Client: What is the target, and where does the binder sit?

Consultant: It is a winged helix-turn-helix domain-containing protein from Sphingobacteriales bacterium UPWRP_1, possibly just one domain of it. The site is a largely nonpolar helical face, with charged residues and loops beside it.

Client: Here is the target sequence: MAKTATGVILMDFMFRQCTPLSITEIADALATEGAAIDRRTIAAHVSSLCHDYPDRCSVQQCKHQYRRLPVKKYFFYPEIKKCPQT

And the starting 92-residue minibinder: HHHRIRVEEVSPRERERIFRRLLRRLRRSPWLMRFLRRYAESGGRDKEAEEILALYFAFYAGADLPGRMSERDALELGKWFAREAARAYAAQ

Predicted complex (target, then binder):
Amino acid sequence: MAKTATGVILMDFMFRQCTPLSITEIADALATEGAAIDRRTIAAHVSSLCHDYPDRCSVQQCKHQYRRLPVKKYFFYPEIKKCPQT
Amino acid sequence: HHHRIRVEEVSPRERERIFRRLLRRLRRSPWLMRFLRRYAESGGRDKEAEEILALYFAFYAGADLPGRMSERDALELGKWFAREAARAYAAQ
């Protein structure tokens, strides 16, 4: 895993969350904590982490009746072992 | 932005003030505390944990300073904070 300050800040933030969040919600909450990171950078890091650690990342897609594209929400599990066999 | 700050320009009082605030914030993070515990228990030999802690400290220390610090200087300060945090952890 490539380590950057932005990546560390994002990992710390995501592991403290209790609910899935969209990229916009992550960006807004980080800015409130004093870590203003643009949404494109956040999306790239989150996508990379979910790709590299699929068993520690939950991605939800919510399809709304009035929206053309689903909204992705992300949740990170700090110590999740894959239990299901099938 | 109009001043670049070098690591040696951060006074001992400023370092201590920043350190106390950032350690308090770090203690609210279970993920970062795992690395602090690993780093302290390894006697400073866990370089992965050191790097993660130093990056955390470097990012937020830069936000508290009146100017910008180079990436090298910020990381140097961050490593100093990581060592201080490990000492504080071991003393409790």
């Amino acid at each position: 895993m490539a380590k950057t300050a932005t990546g560390v800040i994002l990992m710390d933030f995501m592991f403290r969350q209790c609910t899935p969040l969209s990229i916009t919600e992550i960006a807004d909450a980080l800015a409130t904590e004093g870590a203003a990171i643009d949404r494109r950078t956040i999306a790239a890091h989150v996508s990379s982490l979910c790709h590299d650690y699929p068993d520690r990342c939950s991605v939800q897609q919510c399809k709304h009746q009035y929206r053309r594209l689903p909204v992705k929400k992300y949740f990170f599990y700090p110590e999740i072992k894959k239990c299901p066999q099938t | 932005h109009h001043h670049r700050i070098r690591v040696e320009e951060v006074s001992p009082r400023e370092r201590e003030r920043i350190f106390r605030r950032l350690l308090r914030r770090l203690r609210r993070s279970p993920w970062l505390m795992r690395f602090l515990r690993r780093y302290a228990e390894s006697g400073g030999r866990d370089k992965e944990a050191e790097e993660i802690l130093a990056l955390y400290f470097a990012f937020y220390a830069g936000a508290d300073l009146p100017g910008r610090m180079s990436e090298r200087d910020a990381l140097e300060l961050g490593k100093w904070f990581a060592r201080e945090a490990a000492r504080a952890y071991a003393a409790q």

How do they meet?

Consultant: The binder's second helix lays W31 against target V8, M11, D12 and F15, and L32 against D12. Its third helix sets I52, L55, F59 and Y60 along target K3, T4, A5, V8, I9 and A35. Binder S29 hydrogen-bonds to target D12, and binder R25 to the backbone of target E33. All structures and outcomes here are computed, not measured. Each design is compared with the incumbent, the best so far.

Client: With L55G, is binding to the target tightened or loosened?

Consultant: Loosened, by the look of the prediction. The leucine covers target K3, T4, A5 and V8, whereas glycine only grazes A5 and V8. Losing the side chain probably leaves that patch exposed.

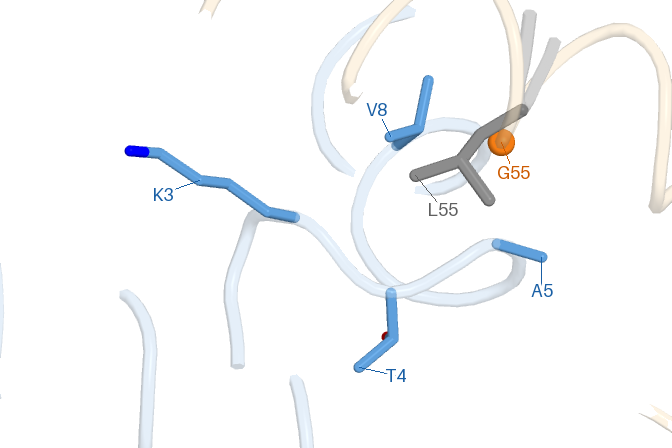
L55G near target K3, T4, A5 and V8, with the old side chain gray, the new residue orange and the target's residues blue. These views use one predicted model apiece and draw its polar contacts as dashes; the text follows the consensus of the predictions, so the two can differ.

Client: True or false: L32R makes the binder a weaker binder of the target.

Consultant: True, it is predicted to become far weaker. The leucine rests against target D12, but with arginine the complex cannot be placed reliably. Although arginine could in principle pair with aspartate, this spot may lack room for it.

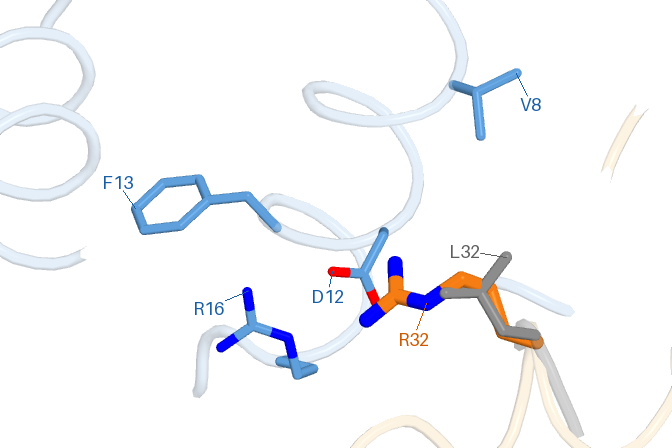
L32R overlaid on the incumbent's pose, near target V8, D12, F13 and R16.

Client: Indicate whether F59L raises, lowers, or preserves binding to the target.

Consultant: Lowers it sharply in the model. The ring spans target A5, I9 and A35, and leucine yields no dependable binding arrangement. Being nonpolar seems insufficient without the ring's broad face.

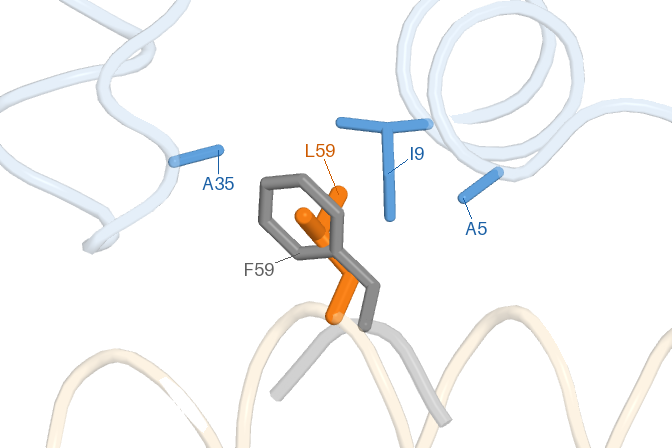
F59L near target A5, I9 and A35.

Client: Does P30V+E51D+F59V compromise recognition of the target?

Consultant: Yes, predicted recognition is badly compromised, leaving the docking uncertain. Binder P30 and E51 only brush target R16 and K3 in the incumbent. Shrinking F59 is the likeliest cause, given F59L, though the other substitutions may contribute.

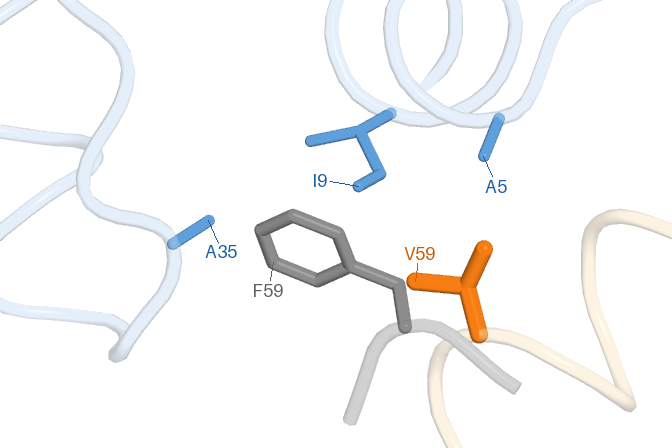
F59V near target A5, I9 and A35.

Client: With Y60F, is binding tightened or loosened?

Consultant: Greatly loosened, the prediction suggests. Tyrosine touches target I9 and A35, while phenylalanine keeps only I9. Removing the hydroxyl shortens the side chain and removes its polarity, so reach toward the A35 loop may matter.

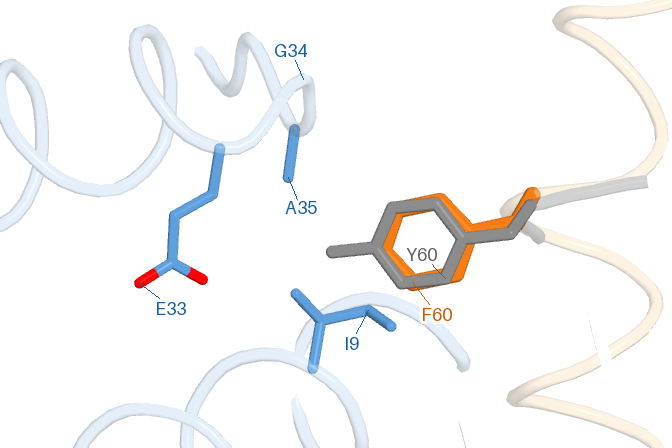
Y60F near target I9, E33, G34 and A35.

Client: True or false: W31D+E48L+Y60R weakens binding.

Consultant: True, predicted binding is much weaker, with no trustworthy placement. Binder E48 has no lasting target contact to lose, but W31 and Y60 both cover nonpolar surface that charged groups should suit poorly. D31 could also repel target D12. The individual effects cannot be separated.

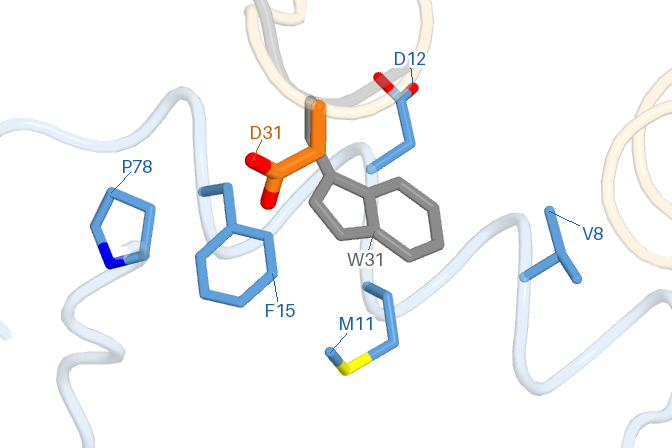
W31D overlaid on the incumbent's pose, near target V8, M11, D12 and F15.

Client: Does L32I+E51R+F59I raise, lower, or preserve binding?

Consultant: Lowers it greatly, as modelled, and the binder finds no convincing position. Isoleucine replaces the ring over target A5, I9 and A35, arginine brings positive charge near target K3, and the side chain against target D12 changes shape. This design alone cannot apportion the loss.

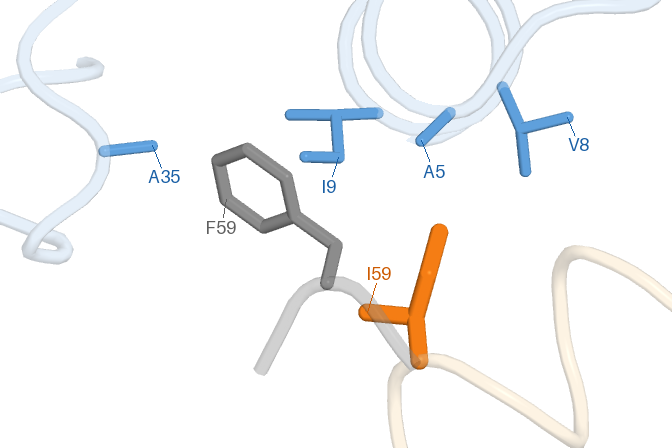
F59I near target A5, V8, I9 and A35.

Client: Does I52V compromise recognition?

Consultant: No, predicted recognition is essentially unaffected. Valine meets target V8 just as isoleucine does, so the extra carbon seems dispensable. The starting design remains the incumbent.

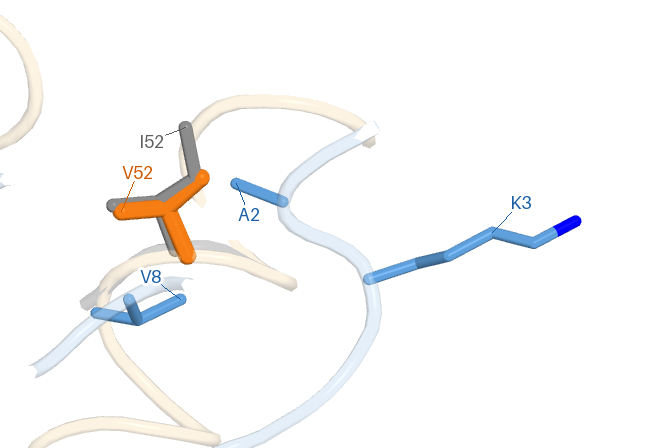
I52V near target A2, K3 and V8.

Client: With W31H, is binding tightened or loosened?

Consultant: Loosened, going by the model. Tryptophan lies across target V8, M11, D12 and F15, but histidine retains only F15. Its smaller, more polar ring apparently cannot cover the whole patch.

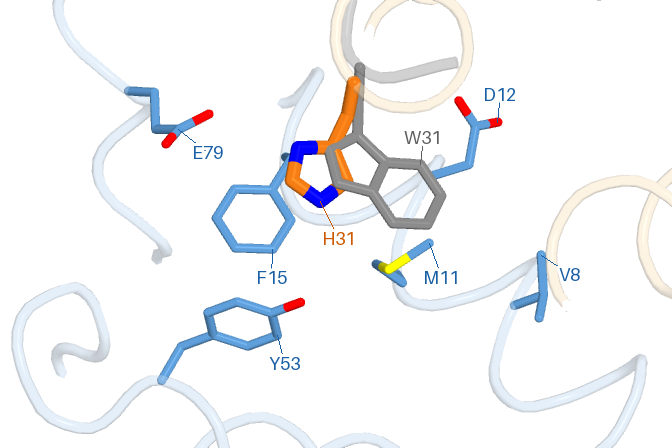
W31H near target V8, M11, D12 and F15.

Client: True or false: R25N+S29Y+R34H weakens binding.

Consultant: True, it is expected to be far weaker, and the complex is left unresolved. Asparagine may be too short for R25's hydrogen bond to the target E33 backbone, and tyrosine too bulky for S29's bond to target D12. Binder R34, which skims target E79, changes too, so no single cause stands out.

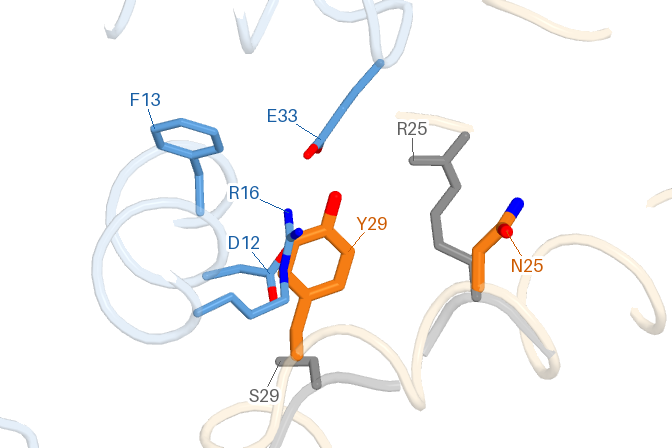
S29Y and R25N overlaid on the incumbent's pose, near target D12, F13, R16 and E33.

Client: Indicate whether P30K+E51D+L55I raises, lowers, or preserves binding.

Consultant: Lowers it, according to the prediction. Binder I55 keeps target K3, A5 and V8 but loses T4. K30 gives up proline's faint touch on target R16, while D51 grazes target K3 as glutamate does. Isoleucine's different branching may fit less well, but it is not tested alone.

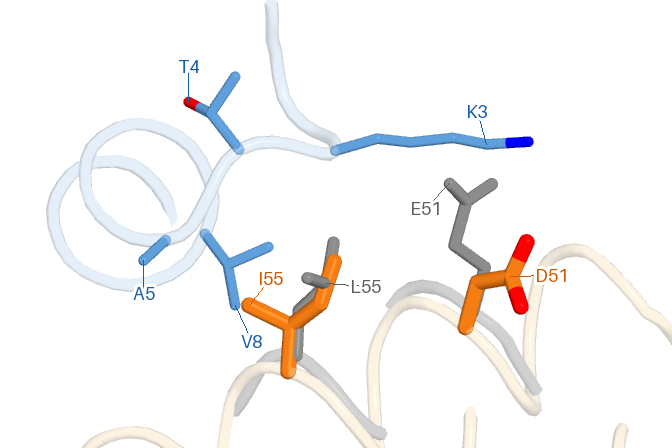
L55I and E51D near target K3, T4, A5 and V8.

Client: Does S29T+R34Y+Y56F compromise recognition?

Consultant: Yes, severely in the prediction, which settles on no reliable arrangement. Threonine keeps a hydroxyl, but its added methyl might disturb the hydrogen bond to target D12. Binder R34 lightly touches target E79, and Y56 target V8 and I9, so those substitutions could also matter.

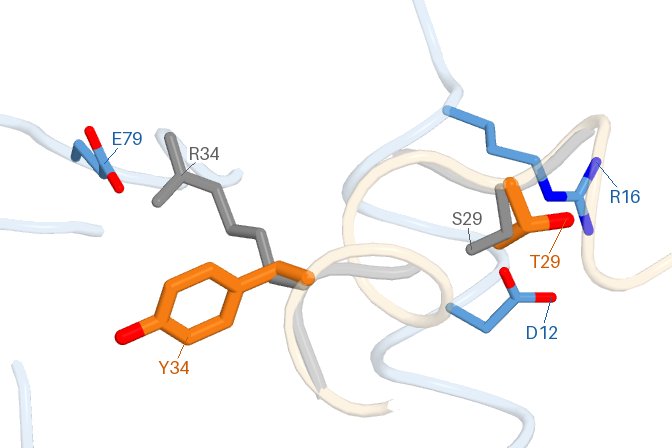
R34Y and S29T overlaid on the incumbent's pose, near target D12, R16 and E79.

Client: With L55E, is binding tightened or loosened?

Consultant: Loosened, by the look of the model. Glutamate still lies against target K3, A5 and V8, but loses T4 and forms no salt bridge with K3. A charge probably suits this patch less well than leucine's hydrocarbon.

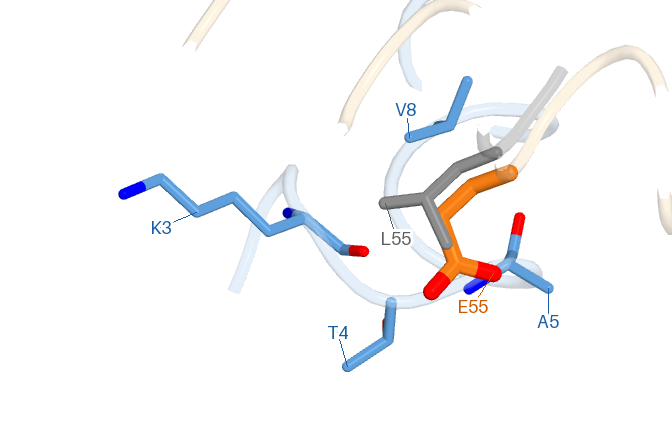
L55E near target K3, T4, A5 and V8.

Client: True or false: L32F weakens binding.

Consultant: True, computed binding falls steeply. Where leucine nestles against target D12, phenylalanine gives no credible docking. As with arginine, the side chain may be too large.

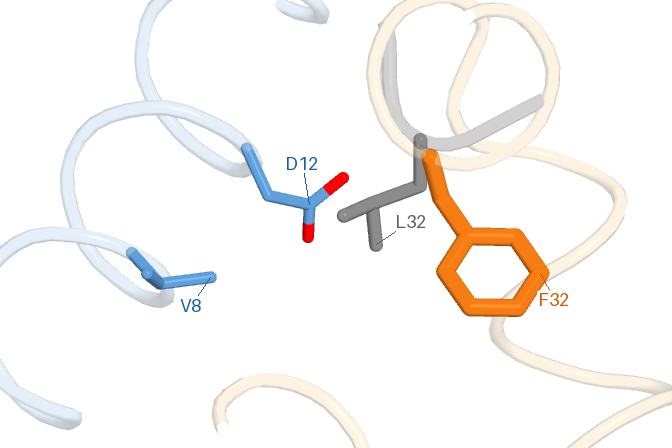
L32F overlaid on the incumbent's pose, near target V8 and D12.

Client: Does L32I alone raise, lower, or preserve binding?

Consultant: Raises it in the prediction, making this the incumbent. Both side chains rest on target D12, so the contacts do not explain the gain; isoleucine may simply fit better at the same size. This suggests that the loss with L32I+E51R+F59I comes from the other substitutions.

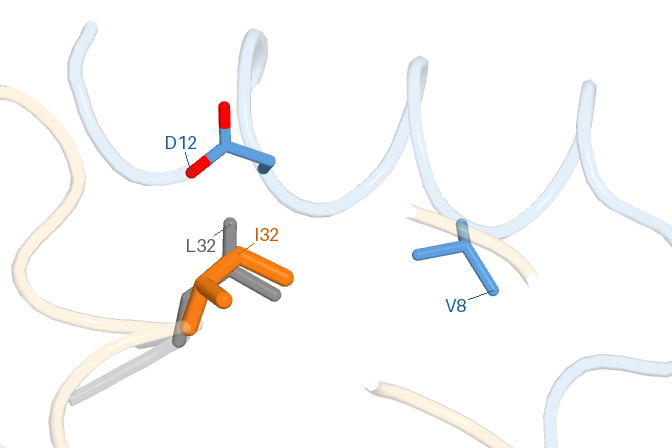
L32I near target V8 and D12.

Client: With I32 in place, does W31L+E48M+Y60L compromise recognition?

Consultant: Yes, modelled recognition suffers heavily, and the placement becomes uncertain. In the incumbent, W31 covers target M11, D12 and F15, Y60 covers I9 and A35, and E48 just brushes M1. Leucines keep the nonpolar character but probably lack the rings' area, though neither is isolated here.

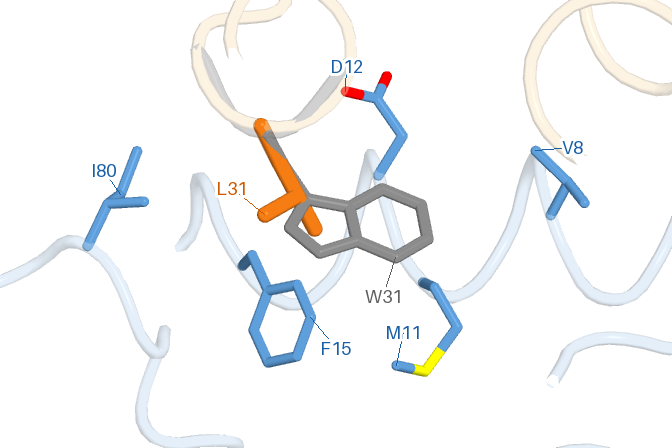
W31L overlaid on the incumbent's pose, near target V8, M11, D12 and F15.

Client: With F35Q+Y60W+A86R, is binding tightened or loosened?

Consultant: Tightened, the model indicates, and this becomes the incumbent. Tryptophan keeps target I9 and A35 and adds G34. Binder positions 35 and 86 make no persistent target contact before or after. The larger ring's reach is a plausible explanation, consistent with Y60F, but the other substitutions could act through the binder's fold.

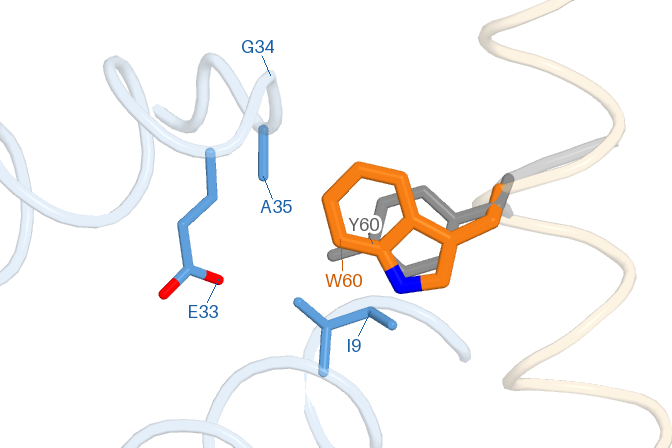
Y60W near target I9, E33, G34 and A35.

Client: True or false: R34V+Y56F+F59L weakens binding.

Consultant: True, predicted binding is far weaker. The incumbent's R34 forms a salt bridge with target E79, which valine merely grazes. Y56 sits against target I9, whereas F56 only skims V8, I9 and D12. L59 keeps I9 but loses A5 and A35. Each loss may contribute, and F59L is already damaging alone in the starting design.

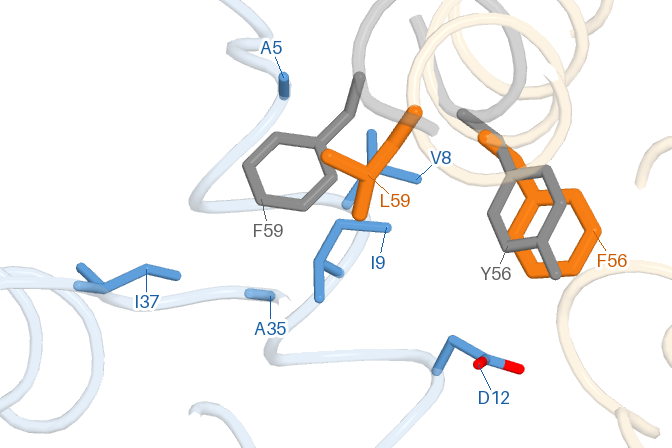
F59L and Y56F near target A5, V8, I9, D12 and A35.

Client: Which design is best overall?

Consultant: The one carrying L32I+F35Q+Y60W+A86R, predicted to bind far better than the start, with a confidently modelled interface. Its sequence is: HHHRIRVEEVSPRERERIFRRLLRRLRRSPWIMRQLRRYAESGGRDKEAEEILALYFAFWAGADLPGRMSERDALELGKWFAREARRAYAAQ

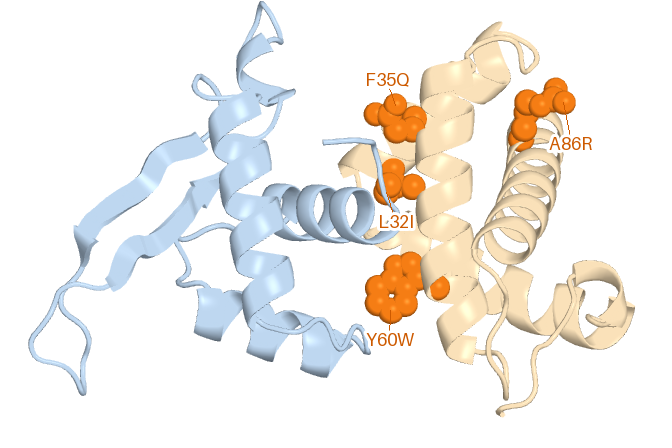
The final complex, with the target pale blue, the binder pale orange and the side chains at L32I, F35Q, Y60W and A86R as orange spheres.

Client: What does this target want from a binder?

Consultant: The predictions favor broad aromatic side chains over its nonpolar face: binder W31 on target V8, M11, D12 and F15, F59 on A5, I9 and A35, and W60 on I9, G34 and A35. They favor leucine at binder position 55, covering target K3, T4, A5 and V8, and a compact aliphatic residue at 32 against target D12, preferably isoleucine. Position 52 accepts isoleucine or valine.

The best design also keeps hydrogen bonds from binder R25 to the target E33 backbone and from S29 to D12, the salt bridge from R34 to E79, and contacts from Y56 to I9 and E51 to K3. These binder residues change only in combinations, so their individual worth is uncertain. The predictions disfavor smaller side chains at binder positions 31, 59 and 60, arginine or phenylalanine at 32, and glycine or glutamate at 55.